The target is a bacterial protein described as a growth inhibitor.

Target sequence: MPNTIGSKFGDVVLVPFPFTDQTVSKKRPAVVVSSDAYHRDRPDVIVAAITSRIAKTAVSVGDVLIEDWREAGLVKASLIKPVFTTVEQRLILRKLGALQPTDLVALRTAIQQVIG

Starting nanobody, numbered sequentially along the chain: QVQLVETGGGLVQAGGSLRLSCAASGRTFRDYYMAWFRQAPGTEREFVALISRKGIAVYADSVKGRFVISRDNDKNMAYLQMNSLKSEDTAIYYCGALNPGKRVFIGLPETYDYWGQGTQVTVSS

This is the structural model for those sequences.
Amino acid sequence: MPNTIGSKFGDVVLVPFPFTDQTVSKKRPAVVVSSDAYHRDRPDVIVAAITSRIAKTAVSVGDVLIEDWREAGLVKASLIKPVFTTVEQRLILRKLGALQPTDLVALRTAIQQVIG
Amino acid sequence: QVQLVETGGGLVQAGGSLRLSCAASGRTFRDYYMAWFRQAPGTEREFVALISRKGIAVYADSVKGRFVISRDNDKNMAYLQMNSLKSEDTAIYYCGALNPGKRVFIGLPETYDYWGQGTQVTVSS
């Protein structure tokens, strides 16, 4: 049961998100990529990882540079990485903001290109 | 549309510096992401750096800390300052323009709308 009232596609949230390293779990920003219809029927959301470590991250297939990061509630320039995970809605720590329109379009395109 | 012309390539000794310039023609330069790619003989064109419309820069790991991408929207110019050059930086360098509405994979050459003809950079020891 969602208690954060309407997690929506494009919401920027803070979650306990596992690294690709199997031994570490960290709190990090992420963007909701599951649909509103999904959220109505399920107690979880699917999120994509956000990283501010742009200088250390190789640019690869599926990376989305967030243009309006400040307006999205982030404190630094950031990338959306195609690292997806399912998180129970009750584990969302807080909403930081939401992607702005041009970044939302980029995210939808990236999901279609990466997932299909 | 947009036409791109690179300049500033040449021969330079290892450890040296070069500054590449990309002159864009077209009224909408400020609406594009600008990027530099490079291609050595026998290899595929590889991503070097990108700068967003708002000045956010992204770099390949191989050039971080040595190269700086920048842009001047008033002059329709993009630049690549290359410092501490190494022999492995030898390549033809291409300037590319990416429409943000078509962007998904900023590191893939196929996603770019316009390319320049390239400028040769040769780093000798």

All structures and binding changes here are computed predictions, not laboratory measurements.

## Trial 1: Arg53His and Ile56Lys

In the binder's CDR2, Arg53 forms a salt bridge with target Glu67, while Ile56 rests against target Leu65 and Ala77. Say we engineer Arg53His and Ile56Lys into the binder. Is the prediction a gain, a loss, or no real change in binding?

Result: A predicted loss, so the starting design remains the parent, the best design so far. The variant has no reliable placement on the target. Histidine is shorter than arginine and mostly neutral, and lysine brings charge to a nonpolar patch; either could be responsible.

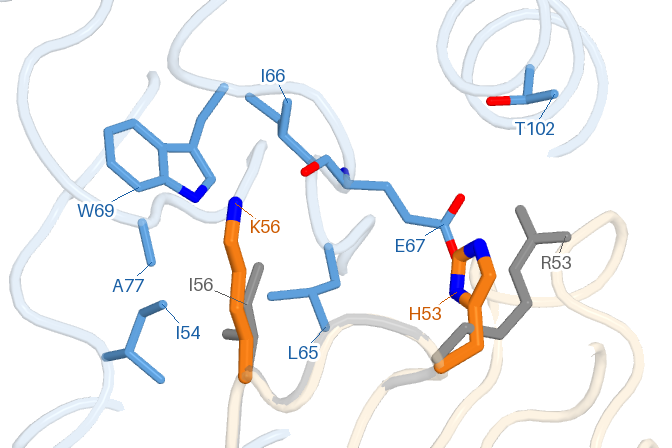
Arg53His and Ile56Lys, laid onto the parent's pose near target Leu65, Glu67 and Ala77, with old side chains gray, new ones orange and target residues blue. Each close-up shows one of several predicted models, with close polar atoms joined by dashes; only those that persist from model to model count as bonds in the text.

## Trial 2: Arg103Phe and Phe105Ser

In CDR3, Arg103 hydrogen-bonds to the backbone of target Thr102 and touches Ala106. Binder Phe105 lies against target Val61, Gly62, Gln113 and Val114. If we introduce Arg103Phe and Phe105Ser, should we expect the binder to improve?

Result: No, expect no meaningful change, and the parent stays. Ser105 only grazes the target, but Phe103 meets target Thr109 and Gln113, and binder Ser52 and Arg53 add hydrogen bonds to target Glu67. Gains and losses may cancel.

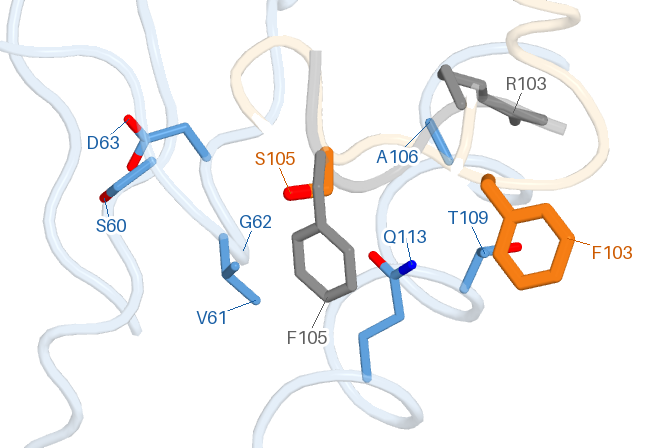
Arg103Phe and Phe105Ser beside target Val61, Gly62, Thr109 and Gln113.

## Trial 3: Tyr33Phe and Val104Thr

CDR1's Tyr33 touches and hydrogen-bonds to target Glu67, and CDR3's Val104 sits against target Thr109 and Ala110. Is the Tyr33Phe, Val104Thr variant predicted to be the better binder?

Result: Yes, predicted better, and it becomes the parent. Phe33 still touches Glu67, while Thr104 contacts target Val64 and Ala110. Binder Ser52 and the Arg53 backbone now hydrogen-bond to Glu67. Removing the tyrosine hydroxyl may free the glutamate for CDR2, though this trial cannot separate the mutations.

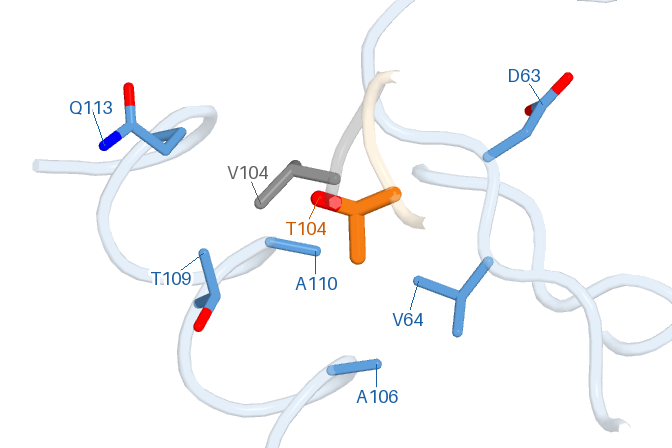
Val104Thr among target Val64, Thr109 and Ala110.

## Trial 4: Ile56Val and Val58Thr

CDR2's Ile56 contacts target Leu65, Glu67 and Ala77, and its neighbor Val58 contacts target Ile54, Val59 and Leu65. Say we make Ile56Val and Val58Thr. Does predicted binding rise, fall, or hold steady?

Result: It falls sharply, and the parent stays. No dependable pose emerges. One mutation removes a carbon and the other swaps a methyl for a hydroxyl, so this largely hydrophobic patch probably needs close, nonpolar packing.

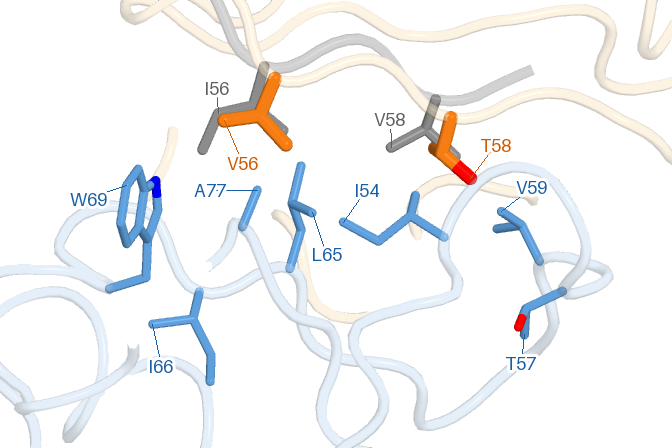
Ile56Val and Val58Thr near target Ile54, Val59, Leu65 and Ala77.

## Trial 5: Gly101Val and Ile106Met

In CDR3, Gly101 only brushes target Ala106 and Thr109, while Ile106 leans on target Val59. With Gly101Val and Ile106Met, should we expect an improvement?

Result: Yes, improvement is expected, and both mutations are carried forward. Val101 reaches target Val105, and Met106 keeps the Val59 contact. Binder Arg103 now touches target Val64, and binder Thr104 hydrogen-bonds to the backbone of target Gly62 and Asp63, although binder Ser52 loses its hydrogen bond to target Glu67. The pair may seat CDR3 more snugly.

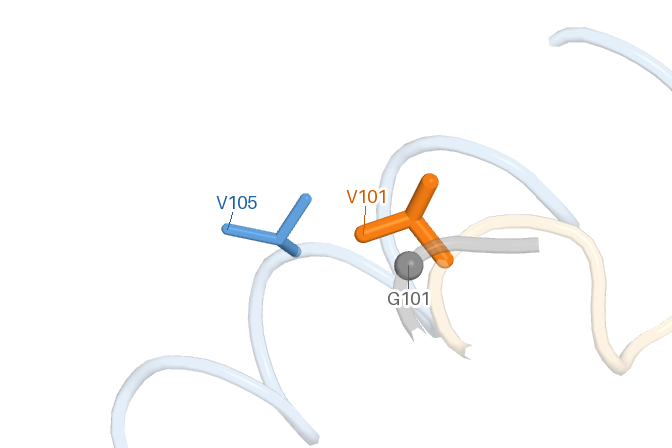
Gly101Val beside target Val105.

## Trial 6: Arg53His and Leu108Trp

Binder Arg53 holds target Glu67 through packing, a salt bridge and a backbone hydrogen bond. CDR3's Leu108 touches target Val61. Is the Arg53His, Leu108Trp variant predicted to bind better?

Result: No, predicted far worse, and the parent stays. Its position on the target is uncertain. Both variants containing His53 have now declined, which casts suspicion on the loss of arginine, but the bulky tryptophan could also crowd Val61.

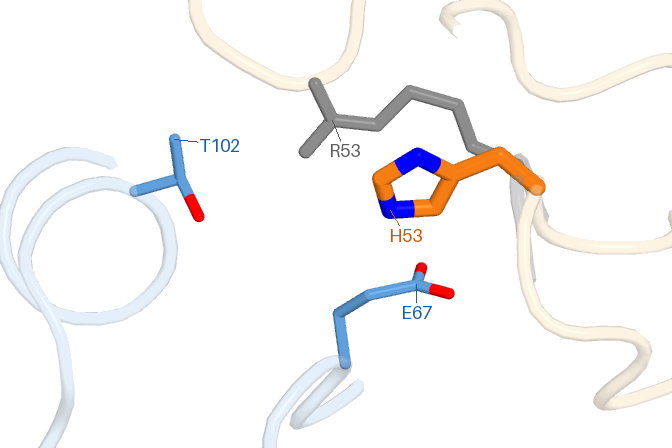
Arg53His near target Glu67 and Thr102.

## Trial 7: Ser52Gly

CDR2's Ser52 sits against target Glu67. Say we remove its side chain with Ser52Gly. Do we predict a gain, a loss, or no real change?

Result: A predicted loss, so Ser52 stays. Gly52 hardly reaches Glu67, and binder Lys54 loses its backbone hydrogen bond to that residue. Binder Arg103 pairs with Glu67 but gives up target Val64 and Thr102. Serine may help shape the loop around the glutamate, whereas glycine loosens it.

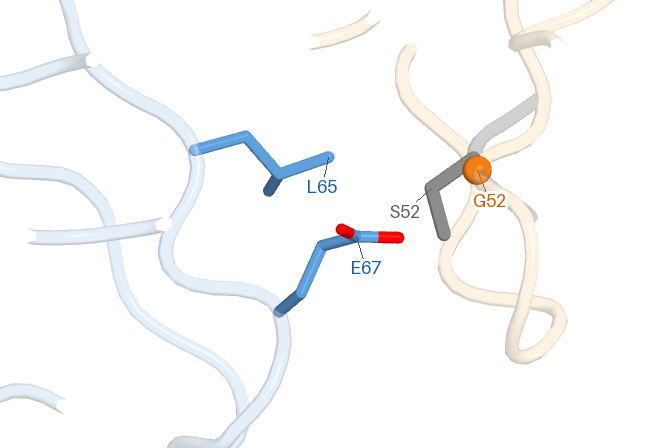
Ser52Gly beside target Leu65 and Glu67.

## Trial 8: Gly107Thr

CDR3's Gly107 makes only slight contact with target Val59. If we introduce Gly107Thr, should we expect stronger binding?

Result: Yes, improvement is expected, and this is the new parent. Thr107 packs against Val59, plausibly filling space that glycine leaves empty. Binder Ser52 regains its hydrogen bond to target Glu67, and framework Lys64 bonds to the backbone of target Thr57, while binder Arg103 loses its bond to target Thr102.

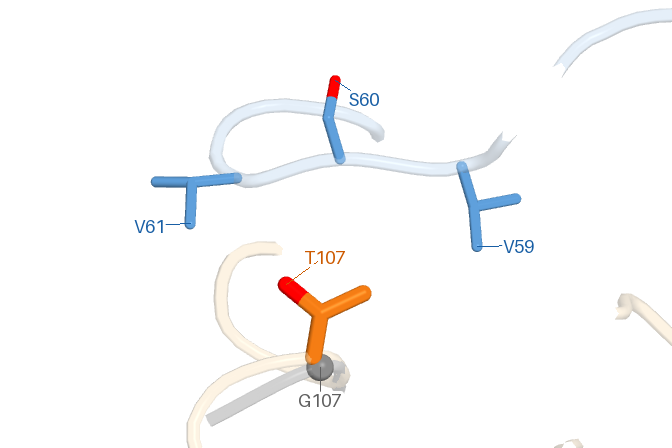
Gly107Thr near target Val59, Ser60 and Val61.

## Trial 9: Phe33Asp

The ring of binder Phe33 rests on target Glu67. Is Phe33Asp predicted to make the better binder?

Result: No, predicted worse, and Phe33 stays. Asp33 puts a negative charge close to the negative Glu67, so repulsion and the missing ring are likely causes. Binder Arg103 also turns to Glu67, giving up contacts with target Val64, Leu65 and Ala106.

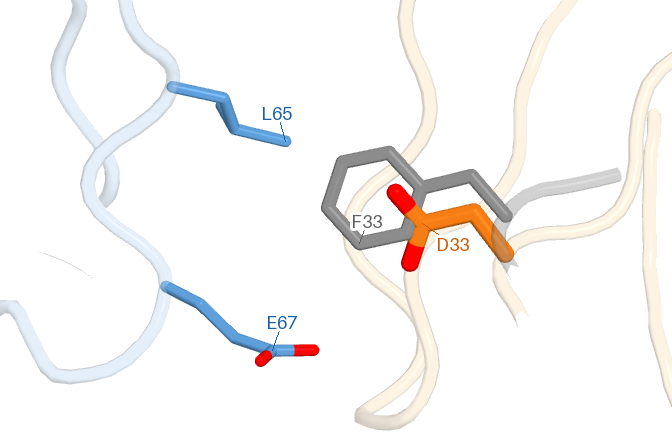
Phe33Asp beside target Leu65 and Glu67.

## Trial 10: Val101Ile and Met106Leu

In this parent, binder Val101 lightly touches target Val105, Ala106 and Thr109, and binder Met106 contacts target Val59. Say we engineer in Val101Ile and Met106Leu. Is the forecast a gain, a loss, or little change?

Result: A predicted loss, and neither is kept. Ile101 just skims Thr109, while Leu106 retains Val59. Binder Thr104 trades a hydrogen bond to the backbone of target Gly62 for one to target Gln113. The altered shapes may nudge CDR3 out of place, but the contacts give no clear explanation.

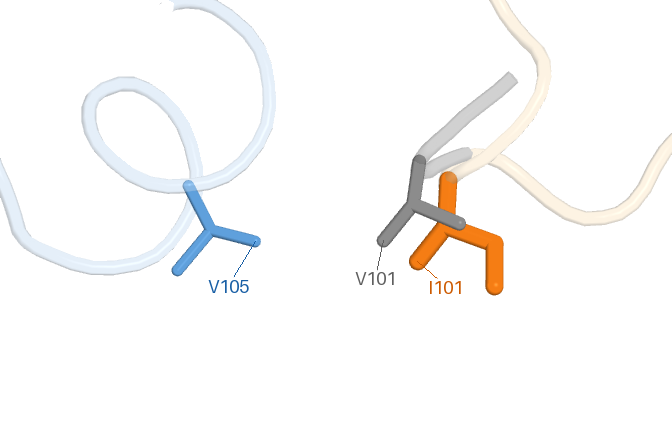
Val101Ile near target Val105.

## Trial 11: Tyr59Trp

CDR2's Tyr59 lies at the edge of the interface, just grazing target Val59. Should we expect Tyr59Trp to improve the binder?

Result: No, expect no meaningful change, and Tyr59 stays. Trp59 only brushes target Ala58 and Val59, and binder Lys64 and Thr104 exchange some contacts for others. The larger ring probably finds little extra surface to cover.

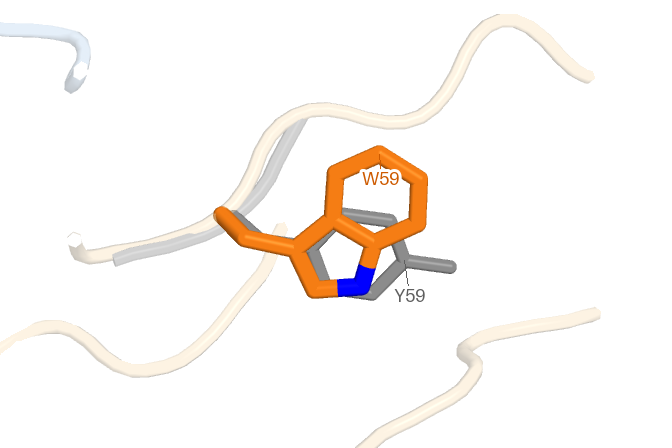
Tyr59Trp, with no target residue close enough to be drawn.

## Trial 12: Lys54Phe and Arg103Lys

CDR2's Lys54 forms a salt bridge with target Asp68 and a backbone hydrogen bond to Glu67. Binder Arg103 contacts target Val64, Leu65 and Ala106 and pairs with target Asp103. Is the Lys54Phe, Arg103Lys variant predicted to be better?

Result: No, predicted far worse, and the parent stays. Phe54 loses the Asp68 bridge and scarcely meets Glu67, while binder Ser52 and the Arg53 backbone lose their hydrogen bonds to Glu67. Lys103 still pairs with Asp103 and adds a bridge to Glu67. Disruption of CDR2 seems the likelier cause, though neither mutation is tested alone.

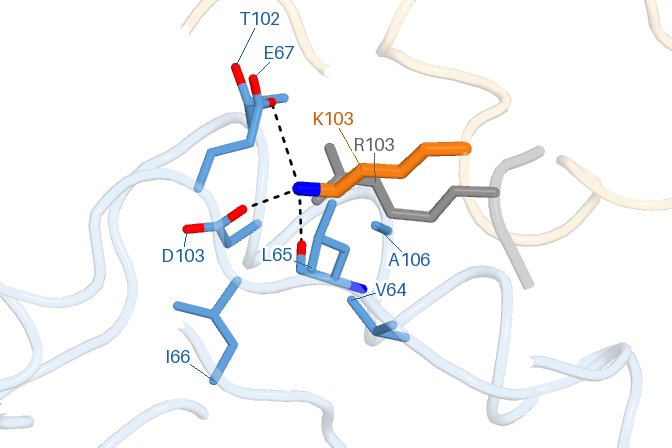
Arg103Lys among target Val64, Leu65, Glu67 and Asp103.

## Trial 13: Phe33Tyr

Binder Phe33 packs against target Glu67 without hydrogen-bonding to it. Say we restore the hydroxyl with Phe33Tyr. Does predicted binding gain, lose, or stay level?

Result: It loses, so Phe33 stays. Tyr33 hydrogen-bonds to Glu67, but binder Ser52 and the Arg53 backbone no longer do. This single mutation supports the idea from trial 3: the hydroxyl appears to compete with CDR2, so a new hydrogen bond can cost more than it brings.

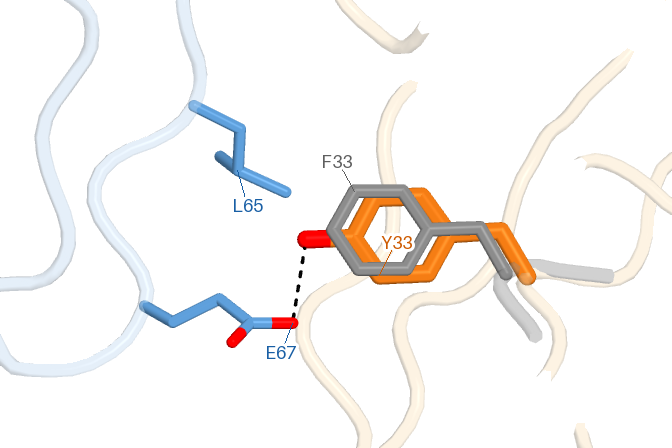
Phe33Tyr next to target Leu65 and Glu67.

## Trial 14: Ser52Asn

Binder Ser52 both touches and hydrogen-bonds to target Glu67. If we introduce Ser52Asn, should we expect a better binder?

Result: No, expect a large decline, and the parent stays. Asn52 contacts target Leu65 instead, and the backbones of binder Arg53 and Lys54 lose their bonds to Glu67. Together with the glycine result, this suggests a tight site where asparagine is too large and glycine offers too little.

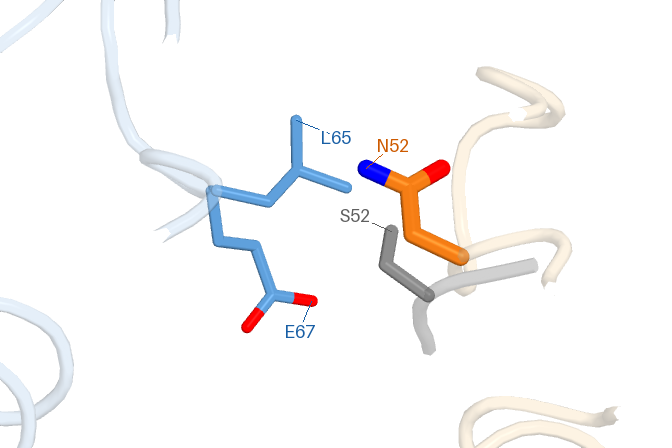
Ser52Asn near target Leu65 and Glu67.

## Trial 15: Ser52Asp and Arg53Ile

Binder Ser52 and Arg53 both hydrogen-bond to target Glu67, and Arg53 adds a salt bridge. Is the Ser52Asp, Arg53Ile variant predicted to bind better?

Result: No, predicted far worse, and neither is kept. The model cannot settle on a trustworthy pose. The pair adds negative charge and removes positive charge beside a glutamate, which is probably unfavorable, and aspartate may also be too large.

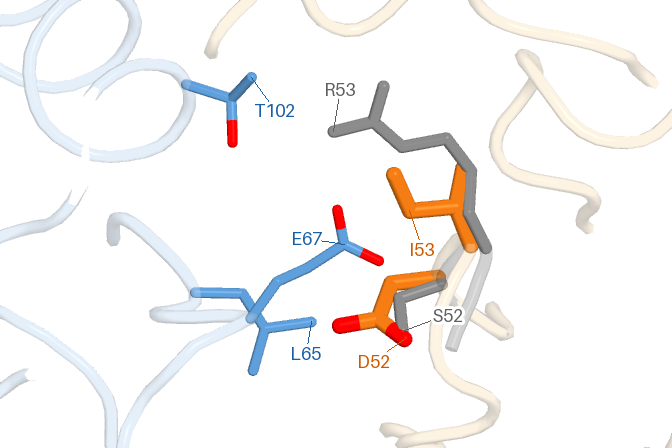
Ser52Asp and Arg53Ile, laid onto the parent's pose near target Leu65, Glu67 and Thr102.

## Trial 16: Arg53Ser

Binder Arg53 engages target Glu67 with both its backbone and its charged side chain. Say we make Arg53Ser alone. Is a gain, a loss, or no real change predicted?

Result: A predicted loss, so Arg53 stays. Ser53 keeps the backbone hydrogen bond but loses the salt bridge and packing, although binder Lys54 now touches Glu67. The long, positive side chain appears valuable in itself, consistent with the histidine and isoleucine variants.

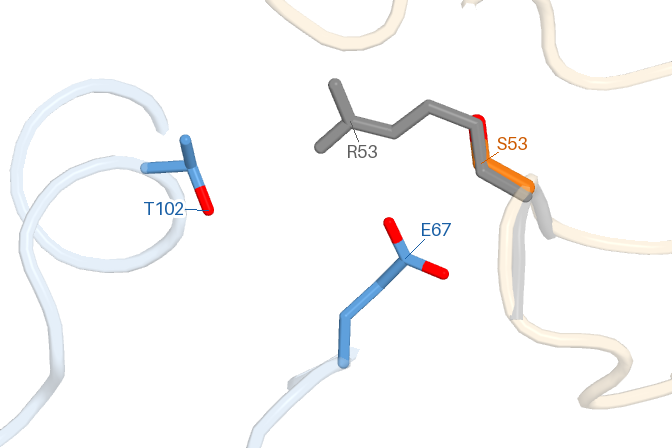
Arg53Ser beside target Glu67 and Thr102.

## Trial 17: Thr111Gly

CDR3's Thr111 has no consistent contact with the target. If we introduce Thr111Gly, should we expect the binder to improve?

Result: Yes, improvement is expected, and the mutation is kept. Gly111 makes no lasting contact either, but binder Lys54 gains packing with target Glu67, binder Arg103 bonds to the backbone of target Thr102, and binder Phe105 touches target Val114. Glycine may let CDR3 settle differently, an indirect effect that the contacts cannot confirm.

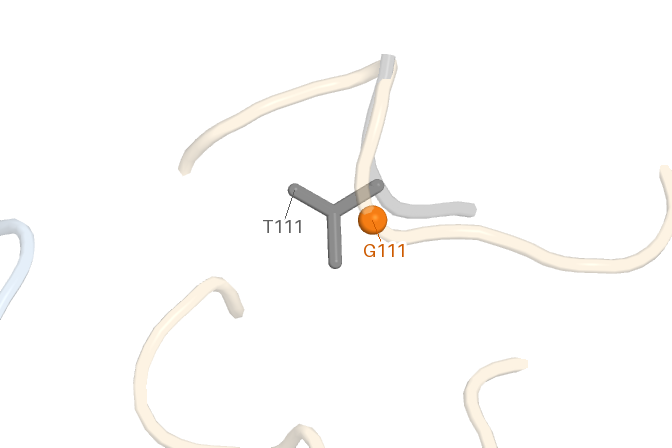
Thr111Gly, with no target residue near enough to be shown.

## What this target wants

The best design carries Tyr33Phe, Gly101Val, Val104Thr, Ile106Met, Gly107Thr and Thr111Gly. It is predicted to bind far better than the starting nanobody, with a confidently modelled interface.

Final sequence: QVQLVETGGGLVQAGGSLRLSCAASGRTFRDYFMAWFRQAPGTEREFVALISRKGIAVYADSVKGRFVISRDNDKNMAYLQMNSLKSEDTAIYYCGALNPVKRTFMTLPEGYDYWGQGTQVTVSS

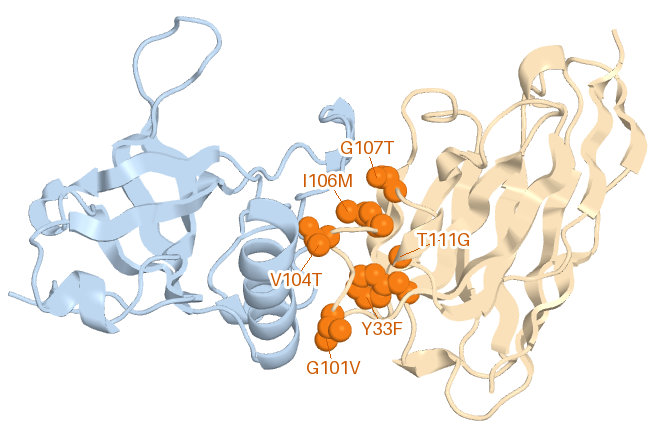
The final complex, with the target pale blue, the binder pale orange and side chains that differ from the start shown as orange spheres.

The predictions favor a precise fit around target Glu67. On the binder, that means a ring without a hydroxyl at 33, a small serine at 52, and arginine at 53. Lys54 adds a backbone hydrogen bond and a salt bridge to target Asp68.

They also favor nonpolar packing nearby, with binder Ile56 on target Leu65 and Ala77, and binder Val58 and the methyl-bearing Thr107 on target Val59. In CDR3, Val101 meets target Val105, Thr104 bonds to the backbone of target Gly62 and Asp63, and Phe105 and Leu108 cover target Val61. Binder Arg103 pairs with target Asp103, although replacing it together with Phe105 makes little predicted difference. Met106, favored only alongside Val101, and Gly111 may help through loop shape.

The predictions argue against placing negative charge or a competing hydroxyl beside target Glu67, changing the size of binder residue 52, stripping positive charge from CDR2, or making the binder's 56 and 58 pair smaller and more polar.